Shaping a minibinder against a Tenacibaculum glyoxalase

Our starting design is an acidic minibinder of 71 residues, with two helices lying against its target, a glyoxalase from Tenacibaculum. All structures and binding outcomes here are computed predictions, and none has been measured in an experiment.

Target: MDNKKLSIRPALNLSSTIPIEDFQNRTLRPILKLQHSFILQMAAFFCSKQKVALSNIKEKEYEKVIAGILKKNIPSRNQLIGGIVGHFTVSEFLFYEKHDTEINKRILAMIEKKIRENQLAIKKIKQTNHDNSTKN

Starting design: DEEEEEDEEEEELLEKLFELFDQLDKVWYKLYDAQNSDNEDDDEEEAEYLKEYQELWREVQEIYEELDELQ

Structure prediction before any mutation:
């Protein structure tokens, strides 16, 4: 942290901004960062509700867990997307209305990546939630 | 059976779309690094990455259109 030459991170300067691309960078990326813990908690919750075991799970088996949360269980998918959309300002929501099909797929991809990359954290959350439930 | 075939086609398209999004993210960070570099040689790299970025977005738009047709 002693290097004063580290660049300040400005917005990427693209001479031709694609509206959905700009929306993902200005709106979705910050909200996905804000909702990191929410996404992991919800993933662990859905695994517990569906009695999915995460112990010693292999990558291919975990891919099926992710598909179960995001493709086969429509309520869980919609709750996760809703947790992102709920943070939009009115003006962000109006833009979203024009492109909701595309933006929902982008949100889903970002959520999928987060769940895929945080398997150990989700496993730990699920175990902790189970222990607290049985003690109460 | 028709529902099963649509699910497989949609799944393949979504798989490709998610791969394209991963590639877009990687190129986006390369563009950011090139634009904020003090090295003038990075201007040529920036142009190359911008071309790649624009091509990936075209592929994304094609997948969006294909997914829209399945509905």
């Amino acid at each position: 942290m002693d290097n004063k030459k580290l660049s300040i991170r400005p917005a990427l300067n693209l001479s031709s901004t694609i509206p959905i691309e700009d929306f993902q960078n200005r709106t979705l990326r910050p909200i996905l960062k804000l909702q990191h813990s929410f996404i992991l908690q919800m993933a662990a919750f859905f695994c517990s509700k569906q009695k999915v075991a995460l112990s010693n799970i292999k990558e291919k088996e975990y891919e099926k867990v992710i598909a179960g949360i995001l493709k086969k269980n429509i309520p869980s998918r919609n709750q996760l997307i809703g947790g992102i959309v709920g943070h939009f300002t009115v003006s962000e929501f109006l833009f979203y209305e024009k492109h909701d099909t595309e933006i929902n797929k982008r949100i889903l991809a970002m959520i999928e990546k987060k769940i895929r990359e945080n398997q150990l954290a989700i496993k730990k959350i699920k175990q902790t939630n189970h222990d607290n439930s049985t003690k109460n | 059976d028709e529902e099963e075939e649509e699910d497989e086609e949609e799944e393949e398209l979504l798989e490709k779309l998610f791969e394209l999004f991963d590639q877009l993210d990687k190129v986006w960070y390369k563009l950011y690094d090139a634009q904020n570099s003090d090295n003038e040689d990075d201007d040529e790299e920036e142009a190359e990455y911008l071309k790649e970025y624009q091509e990936l977005w075209r592929e994304v738009q094609e997948i969006y259109e294909e997914l829209d047709e399945l509905q």

On the binder's first helix, L14, L17, F18 and F21 cover a helical stretch of the target from K105 to E112. Next come the binder's acids: D22 forms a salt bridge with target R116, and D25 with target R29, R106 and K113. Farther along, binder W28, L31, Y32 and Q35 meet the region around target L12. On the second helix, Y53 and W57 lie near target E21, while Y64 and L67 rest against target K105.

Each trial starts from the best design so far and is compared with it. Swaps always refer to binder residues.

1. When introduced into this binder, L14→K + L50→I is predicted to impair binding. The variant has no reliable placement on the target. Binder L14 originally rests against target K105, and a lysine there would put like charges together. That is a plausible cause, but L50, which only grazes the target from the second helix, changes too, so we cannot separate the effects. Both swaps are dropped.

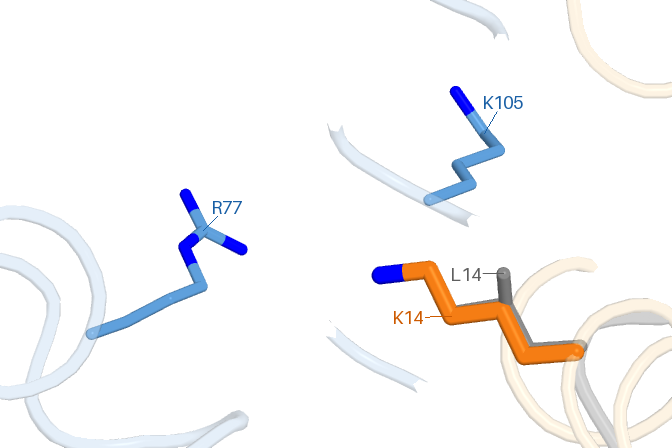
L14→K overlaid on the earlier pose near target R77 and K105, with the old side chain gray, the new one orange and target residues blue, as in all the close-ups. Only one of the repeated predictions is pictured each time, with dashes for its possible hydrogen bonds; the text goes by what most predictions agree on, which may be fewer bonds.

2. Put simply, D25→N + Y29→H makes the modelled binder stick much less tightly. No dependable pose emerges. Binder D25 pairs with target R29, R106 and K113, whereas Y29 has no stable contact at this stage. Asparagine keeps the shape of aspartate without its charge, so lost salt bridges are the likelier explanation, although the histidine may contribute. We keep neither swap.

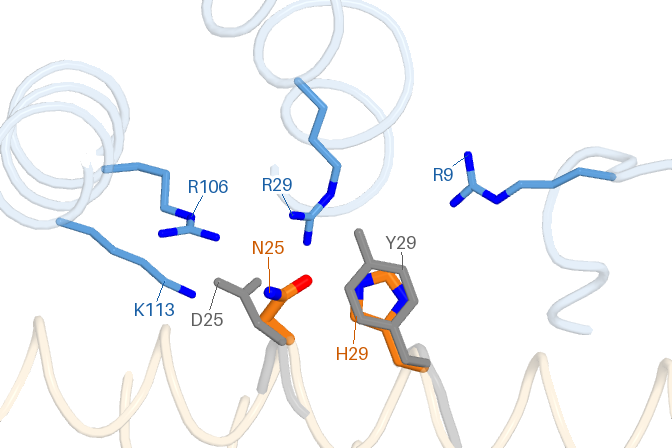
D25→N + Y29→H overlaid on the earlier pose, with target R9, R29, R106 and K113.

3. With N39→D introduced, the predicted affinity holds roughly steady. This position is in a binder loop, and neither side chain makes lasting contact with the target. Extra negative charge seems to offer little without a partner nearby. The starting design stays in place.

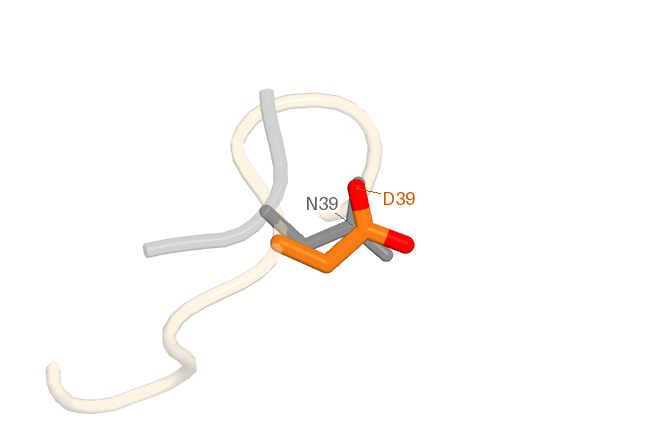
N39→D, with no target residue near enough to be drawn.

4. The sequence containing E10→Y is predicted to bind more tightly. The glutamate, early in the first helix, has no regular partner, and the tyrosine only brushes target K105. The clearer changes are elsewhere: binder E11, E15 and D22 gain salt bridges with target K72, K71 and K113, respectively. The benefit may therefore come from how the helix settles as a whole. Y10 is carried forward.

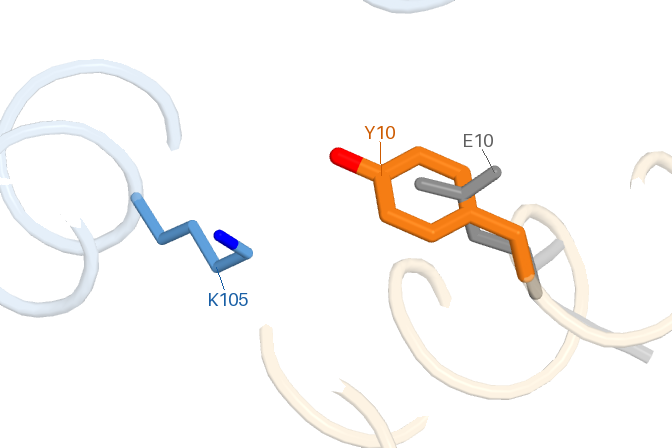
E10→Y beside target K105.

5. If we introduce L24→Q, we see much looser binding in the prediction. The complex no longer takes a well-defined arrangement. Binder L24 has no stable target contact, so the contacts do not explain this. Perhaps the leucine helps hold the binder's helices together, a job that polar glutamine would do poorly. L24 stays.

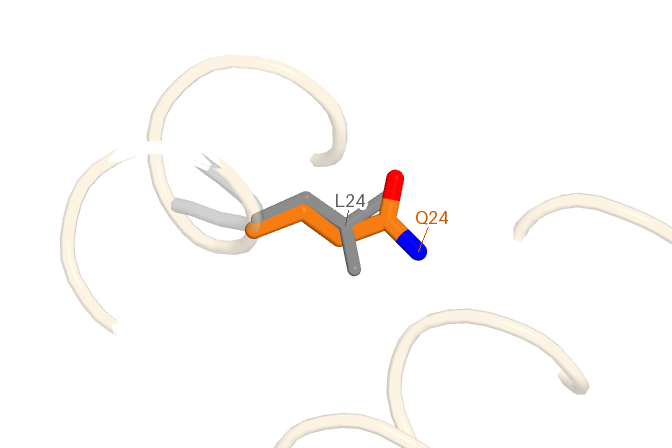
L24→Q overlaid on the earlier pose, with no target residue close enough to appear.

6. When introduced into this binder, D22→S is expected to impair binding severely. The binder's position on the target becomes uncertain. Its aspartate forms salt bridges with target K113 and R116, while also lying near the like-charged target E117. Serine would relieve that repulsion but give up the bridges, which appear to be worth far more. We retain D22.

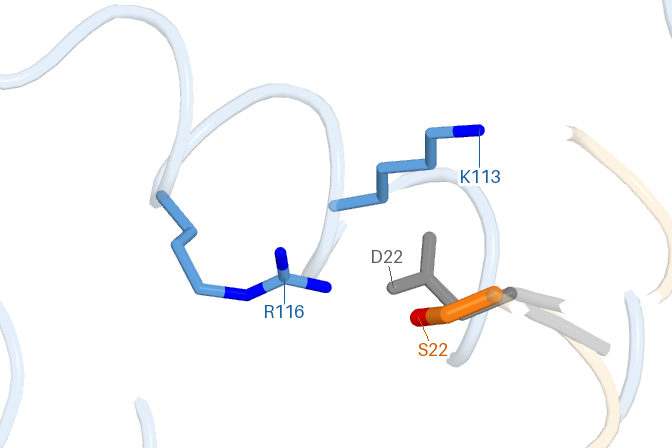
D22→S overlaid on the earlier pose, with target K113 and R116.

7. Put simply, L17→Y makes this binder stick far less tightly in the prediction. No trustworthy pose is found. The binder's leucine lies against target K105, whose long hydrocarbon stem can serve as a nonpolar surface. A larger, more rigid ring may be hard to accommodate as this design sits, though we have no reliable contacts to confirm it. The swap is set aside.

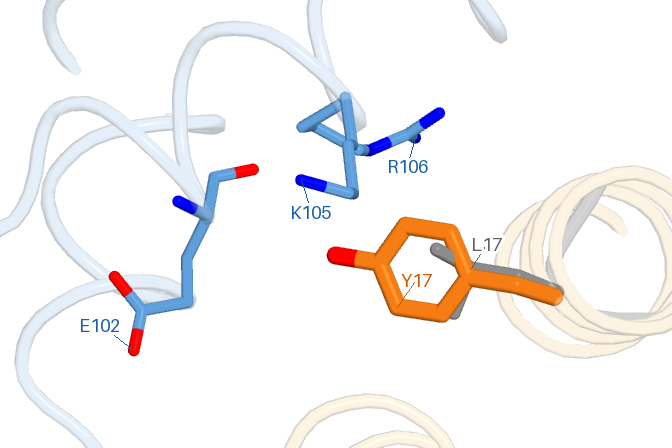
L17→Y overlaid on the earlier pose, with target E102, K105 and R106.

8. With L50→Q introduced, the computed affinity falls. The leucine makes only glancing contact with target L14, and the glutamine is similarly marginal against target L14 and S15. Far away, binder E15 loses its salt bridge with target K71. The local contacts explain little, and the leucine may instead support the binder's shape or seating. L50 remains.

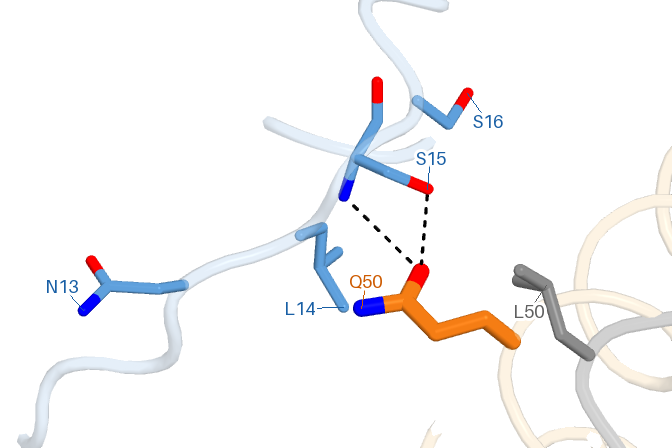
L50→Q near target N13, L14, S15 and S16.

9. The sequence containing F18→K is predicted to bind much more loosely. It finds no convincing place on the target. Binder F18 covers target L108, A109 and E112, a largely nonpolar patch. Lysine could in principle pair with the glutamate, but it removes the ring and brings positive charge to a lysine-rich neighborhood. We discard it.

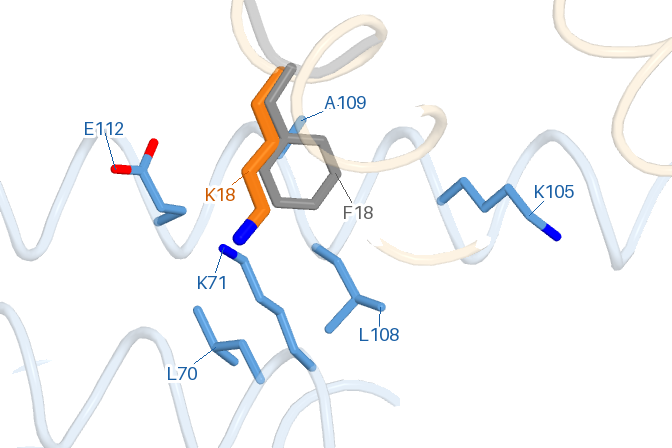
F18→K overlaid on the earlier pose, with target L70, K71, K105, L108, A109 and E112.

10. If we introduce F18→V, the modelled binding is far looser. Again the pose is unresolved. Valine is nonpolar, but it is probably too short to cover target L108 and A109, and it is less comfortable in a helix. Together with the lysine result, this suggests that the site needs a broad nonpolar side chain. F18 stays.

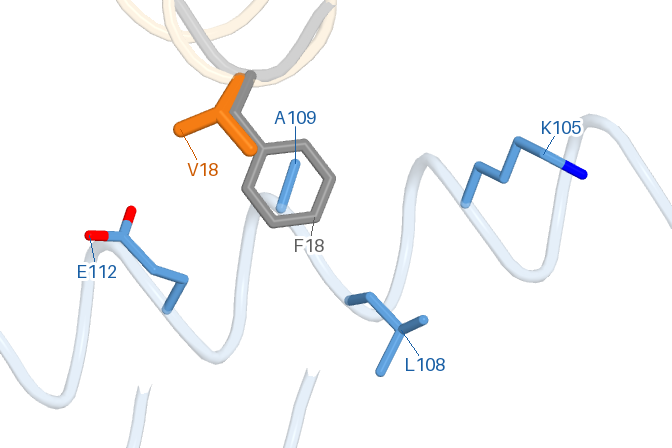
F18→V overlaid on the earlier pose, with target K105, L108, A109 and E112.

11. When introduced into this binder, L17→I is predicted to impair binding sharply. We get no credible arrangement of the complex. Isoleucine matches leucine in size and greasiness but branches closer to the backbone, which may strain the helix or spoil the fit against target K105. Even a conservative swap can be costly, and this one is dropped.

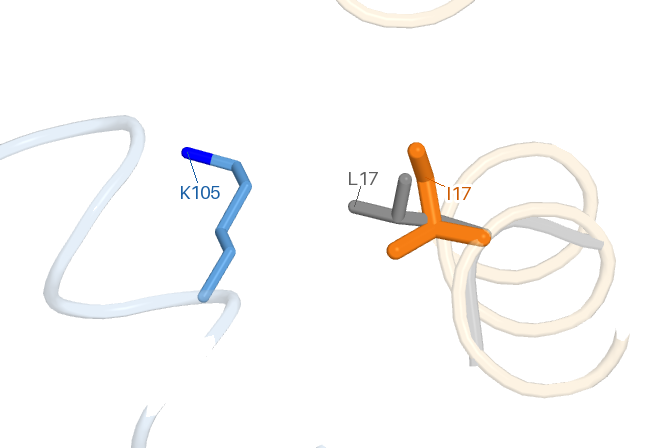
L17→I overlaid on the earlier pose beside target K105.

12. Put simply, E15→D + W28→Y makes the modelled binder stick more tightly. The shorter acid preserves the salt bridge with target K71. The tryptophan touches target P10 and L12 and hydrogen-bonds to N25, whereas the tyrosine simply rests against N25. Binder D22 also loses its bridge with target K113, Y32 its contact with target L12, and Q35 its hydrogen bond to the backbone of target N13. These losses do not explain a gain, and neither swap can be credited alone. Both are carried forward.

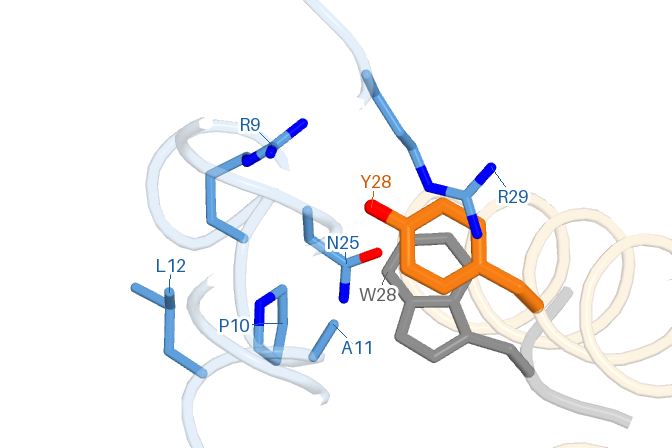
W28→Y with target R9, P10, A11, L12, N25 and R29.

13. With Y28→R introduced, the predicted affinity falls steeply. The binder has no settled position. Arginine removes the ring lying against target N25 and puts positive charge near target R9 and R29. Since both tryptophan and tyrosine support a pose, an uncharged aromatic seems to suit this site. We keep Y28.

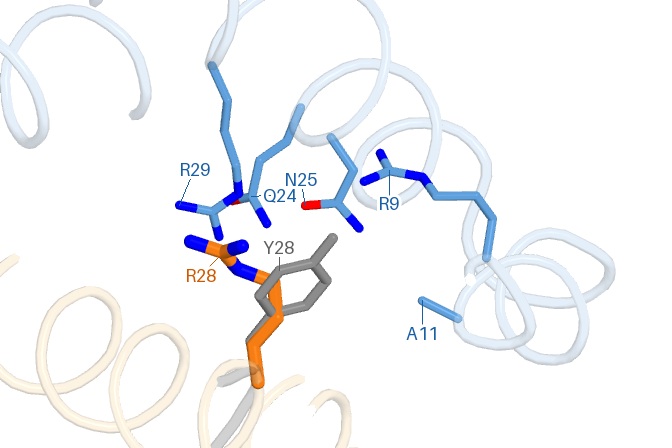
Y28→R overlaid on the earlier pose, with target R9, A11, Q24, N25 and R29.

14. The sequence containing Y10→W + Q35→F is expected to bind far more loosely. Its placement cannot be trusted. Binder Y10 only skims target K105, while Q35 now touches target P10 and hydrogen-bonds to the backbone of A11. Phenylalanine has no side-chain group to make such a bond, and either bulkier residue could crowd the interface. We cannot tell which matters, and both are dropped.

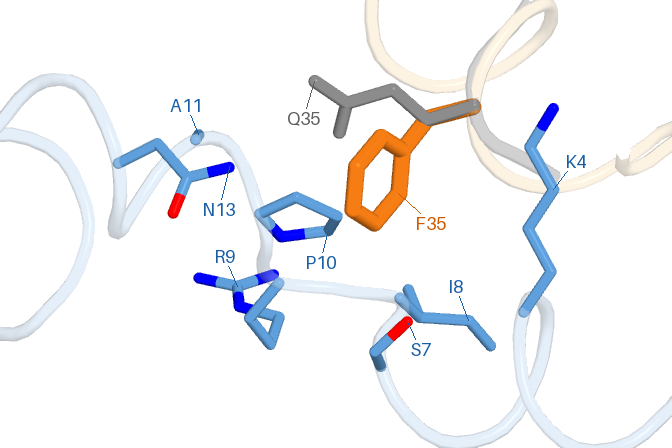
Q35→F overlaid on the earlier pose, with target K4, S7, I8, R9, P10, A11 and N13.

15. If we introduce D15→N + W57→L, the calculation gives much looser binding. No clear pose survives. The first swap removes the charge that pairs with target K71, and the second shrinks the broad surface lying against target I18, E21 and Q24. Either loss could account for the result. D15 and W57 remain.

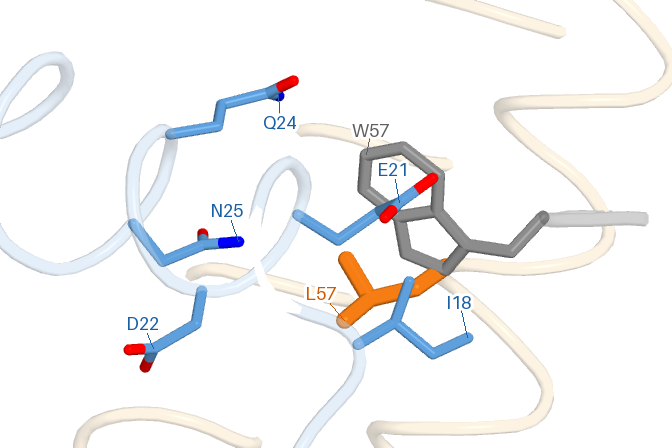
W57→L with target I18, E21, D22, Q24 and N25.

16. When introduced into this binder, L17→Y is predicted to improve binding. The tyrosine keeps the leucine's contact with target K105 and also reaches A109. The pose shifts: binder F21 picks up target Q24 and M110, D22 regains its bridge with target K113, and D25 loses its bridge with target R106. This same swap fares badly in trial 7, and the only sequence difference is that D15 and Y28 are now present. One or both may let the binder settle in a way that accommodates the ring. Y17 is carried forward.

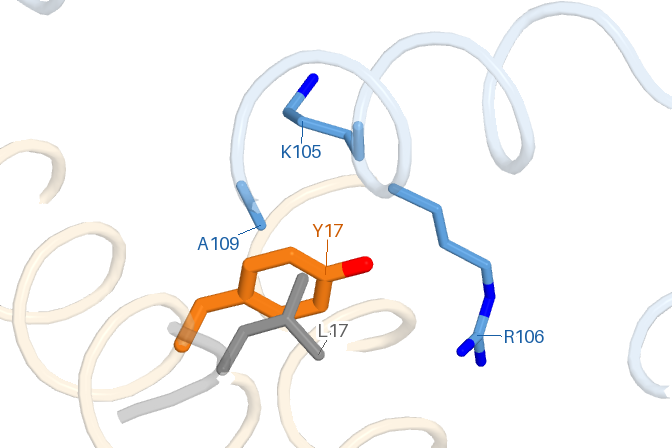
L17→Y with target K105, R106 and A109.

17. Put simply, L50→R makes this binder stick much less tightly in the prediction. The pose becomes unreliable, although binder L50 has no persistent target contact by now, so lost contacts offer no explanation. As with glutamine in trial 8, a polar replacement may disturb the binder's own structure. We keep the leucine.

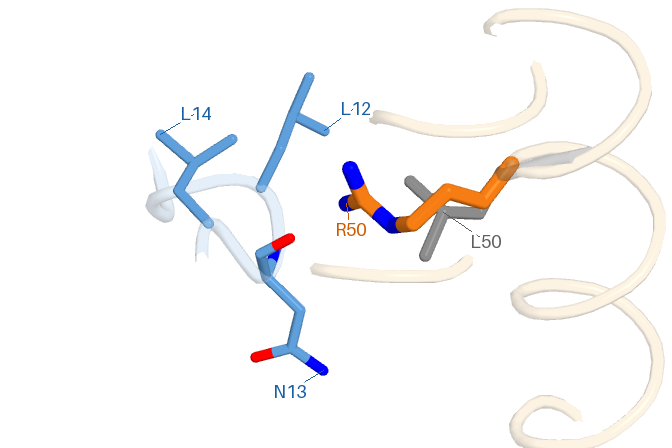
L50→R overlaid on the earlier pose, with target L12, N13 and L14.

18. With L31→I + Y64→S introduced, the computed affinity rises. At binder position 31, the contact with target L12 disappears. Y64 lies against target T101, E102 and K105 and hydrogen-bonds to the backbone of E102; the small serine instead hydrogen-bonds to E102 and K105, with a backbone hydrogen bond to K105 as well. Elsewhere, binder L14 gains contact with target L108, D15 rests against target K71, and Y17 hydrogen-bonds to target R106. Binder E11 loses its bridge with target K72, while F21 and Y28 lose touch with target Q24 and L12, respectively. Removing the bulky ring may allow closer seating, but neither swap is tested alone. Both are kept.

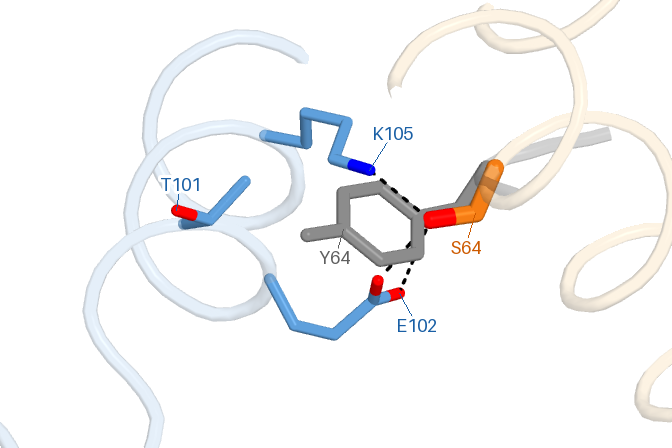
Y64→S with target T101, E102 and K105.

The best design overall carries E10→Y + E15→D + L17→Y + W28→Y + L31→I + Y64→S. It is predicted to bind far better than the start, with a confidently modelled interface.

Final design: DEEEEEDEEYEELLDKYFELFDQLDKVYYKIYDAQNSDNEDDDEEEAEYLKEYQELWREVQEISEELDELQ

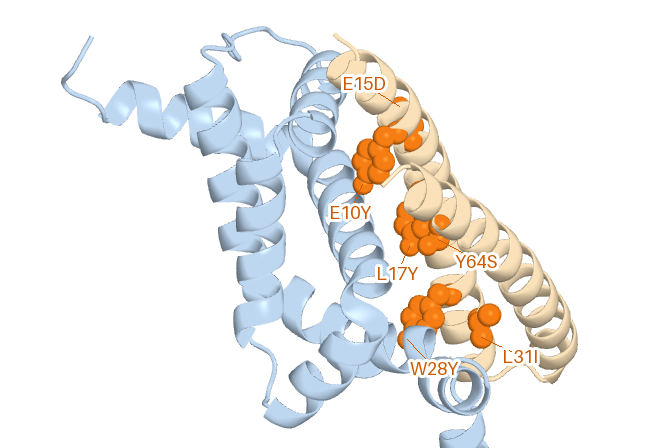
The whole final complex, with the target pale blue, the binder pale orange and the side chains that differ from the start as orange spheres.

What does this target want from a binder? The predictions favor a nonpolar and aromatic face against the target helix from K105 to E112, supplied by binder L14, Y17, F18 and F21. Position 18 appears to need a large nonpolar side chain, while tyrosine at 17 helps only in a suitable background. Around that face they favor acids: binder D15 for target K71, D22 for K113 and R116, and D25 for R29 and K113. Of these, D22 is the one whose charge is removed in a lone swap, at a large predicted cost.

The favored design also sets binder Y28 and Y29 around target N25 and R29, and Y53 and W57 around target I18 and E21. Near target K105, the second helix offers small, polar S64, nonpolar L67 and acidic D68. The predictions argue against positive charge at binder positions 18 and 28, against valine at 18 or isoleucine at 17, and against polar replacements for L24 and L50, even though those leucines make little or no contact with the target.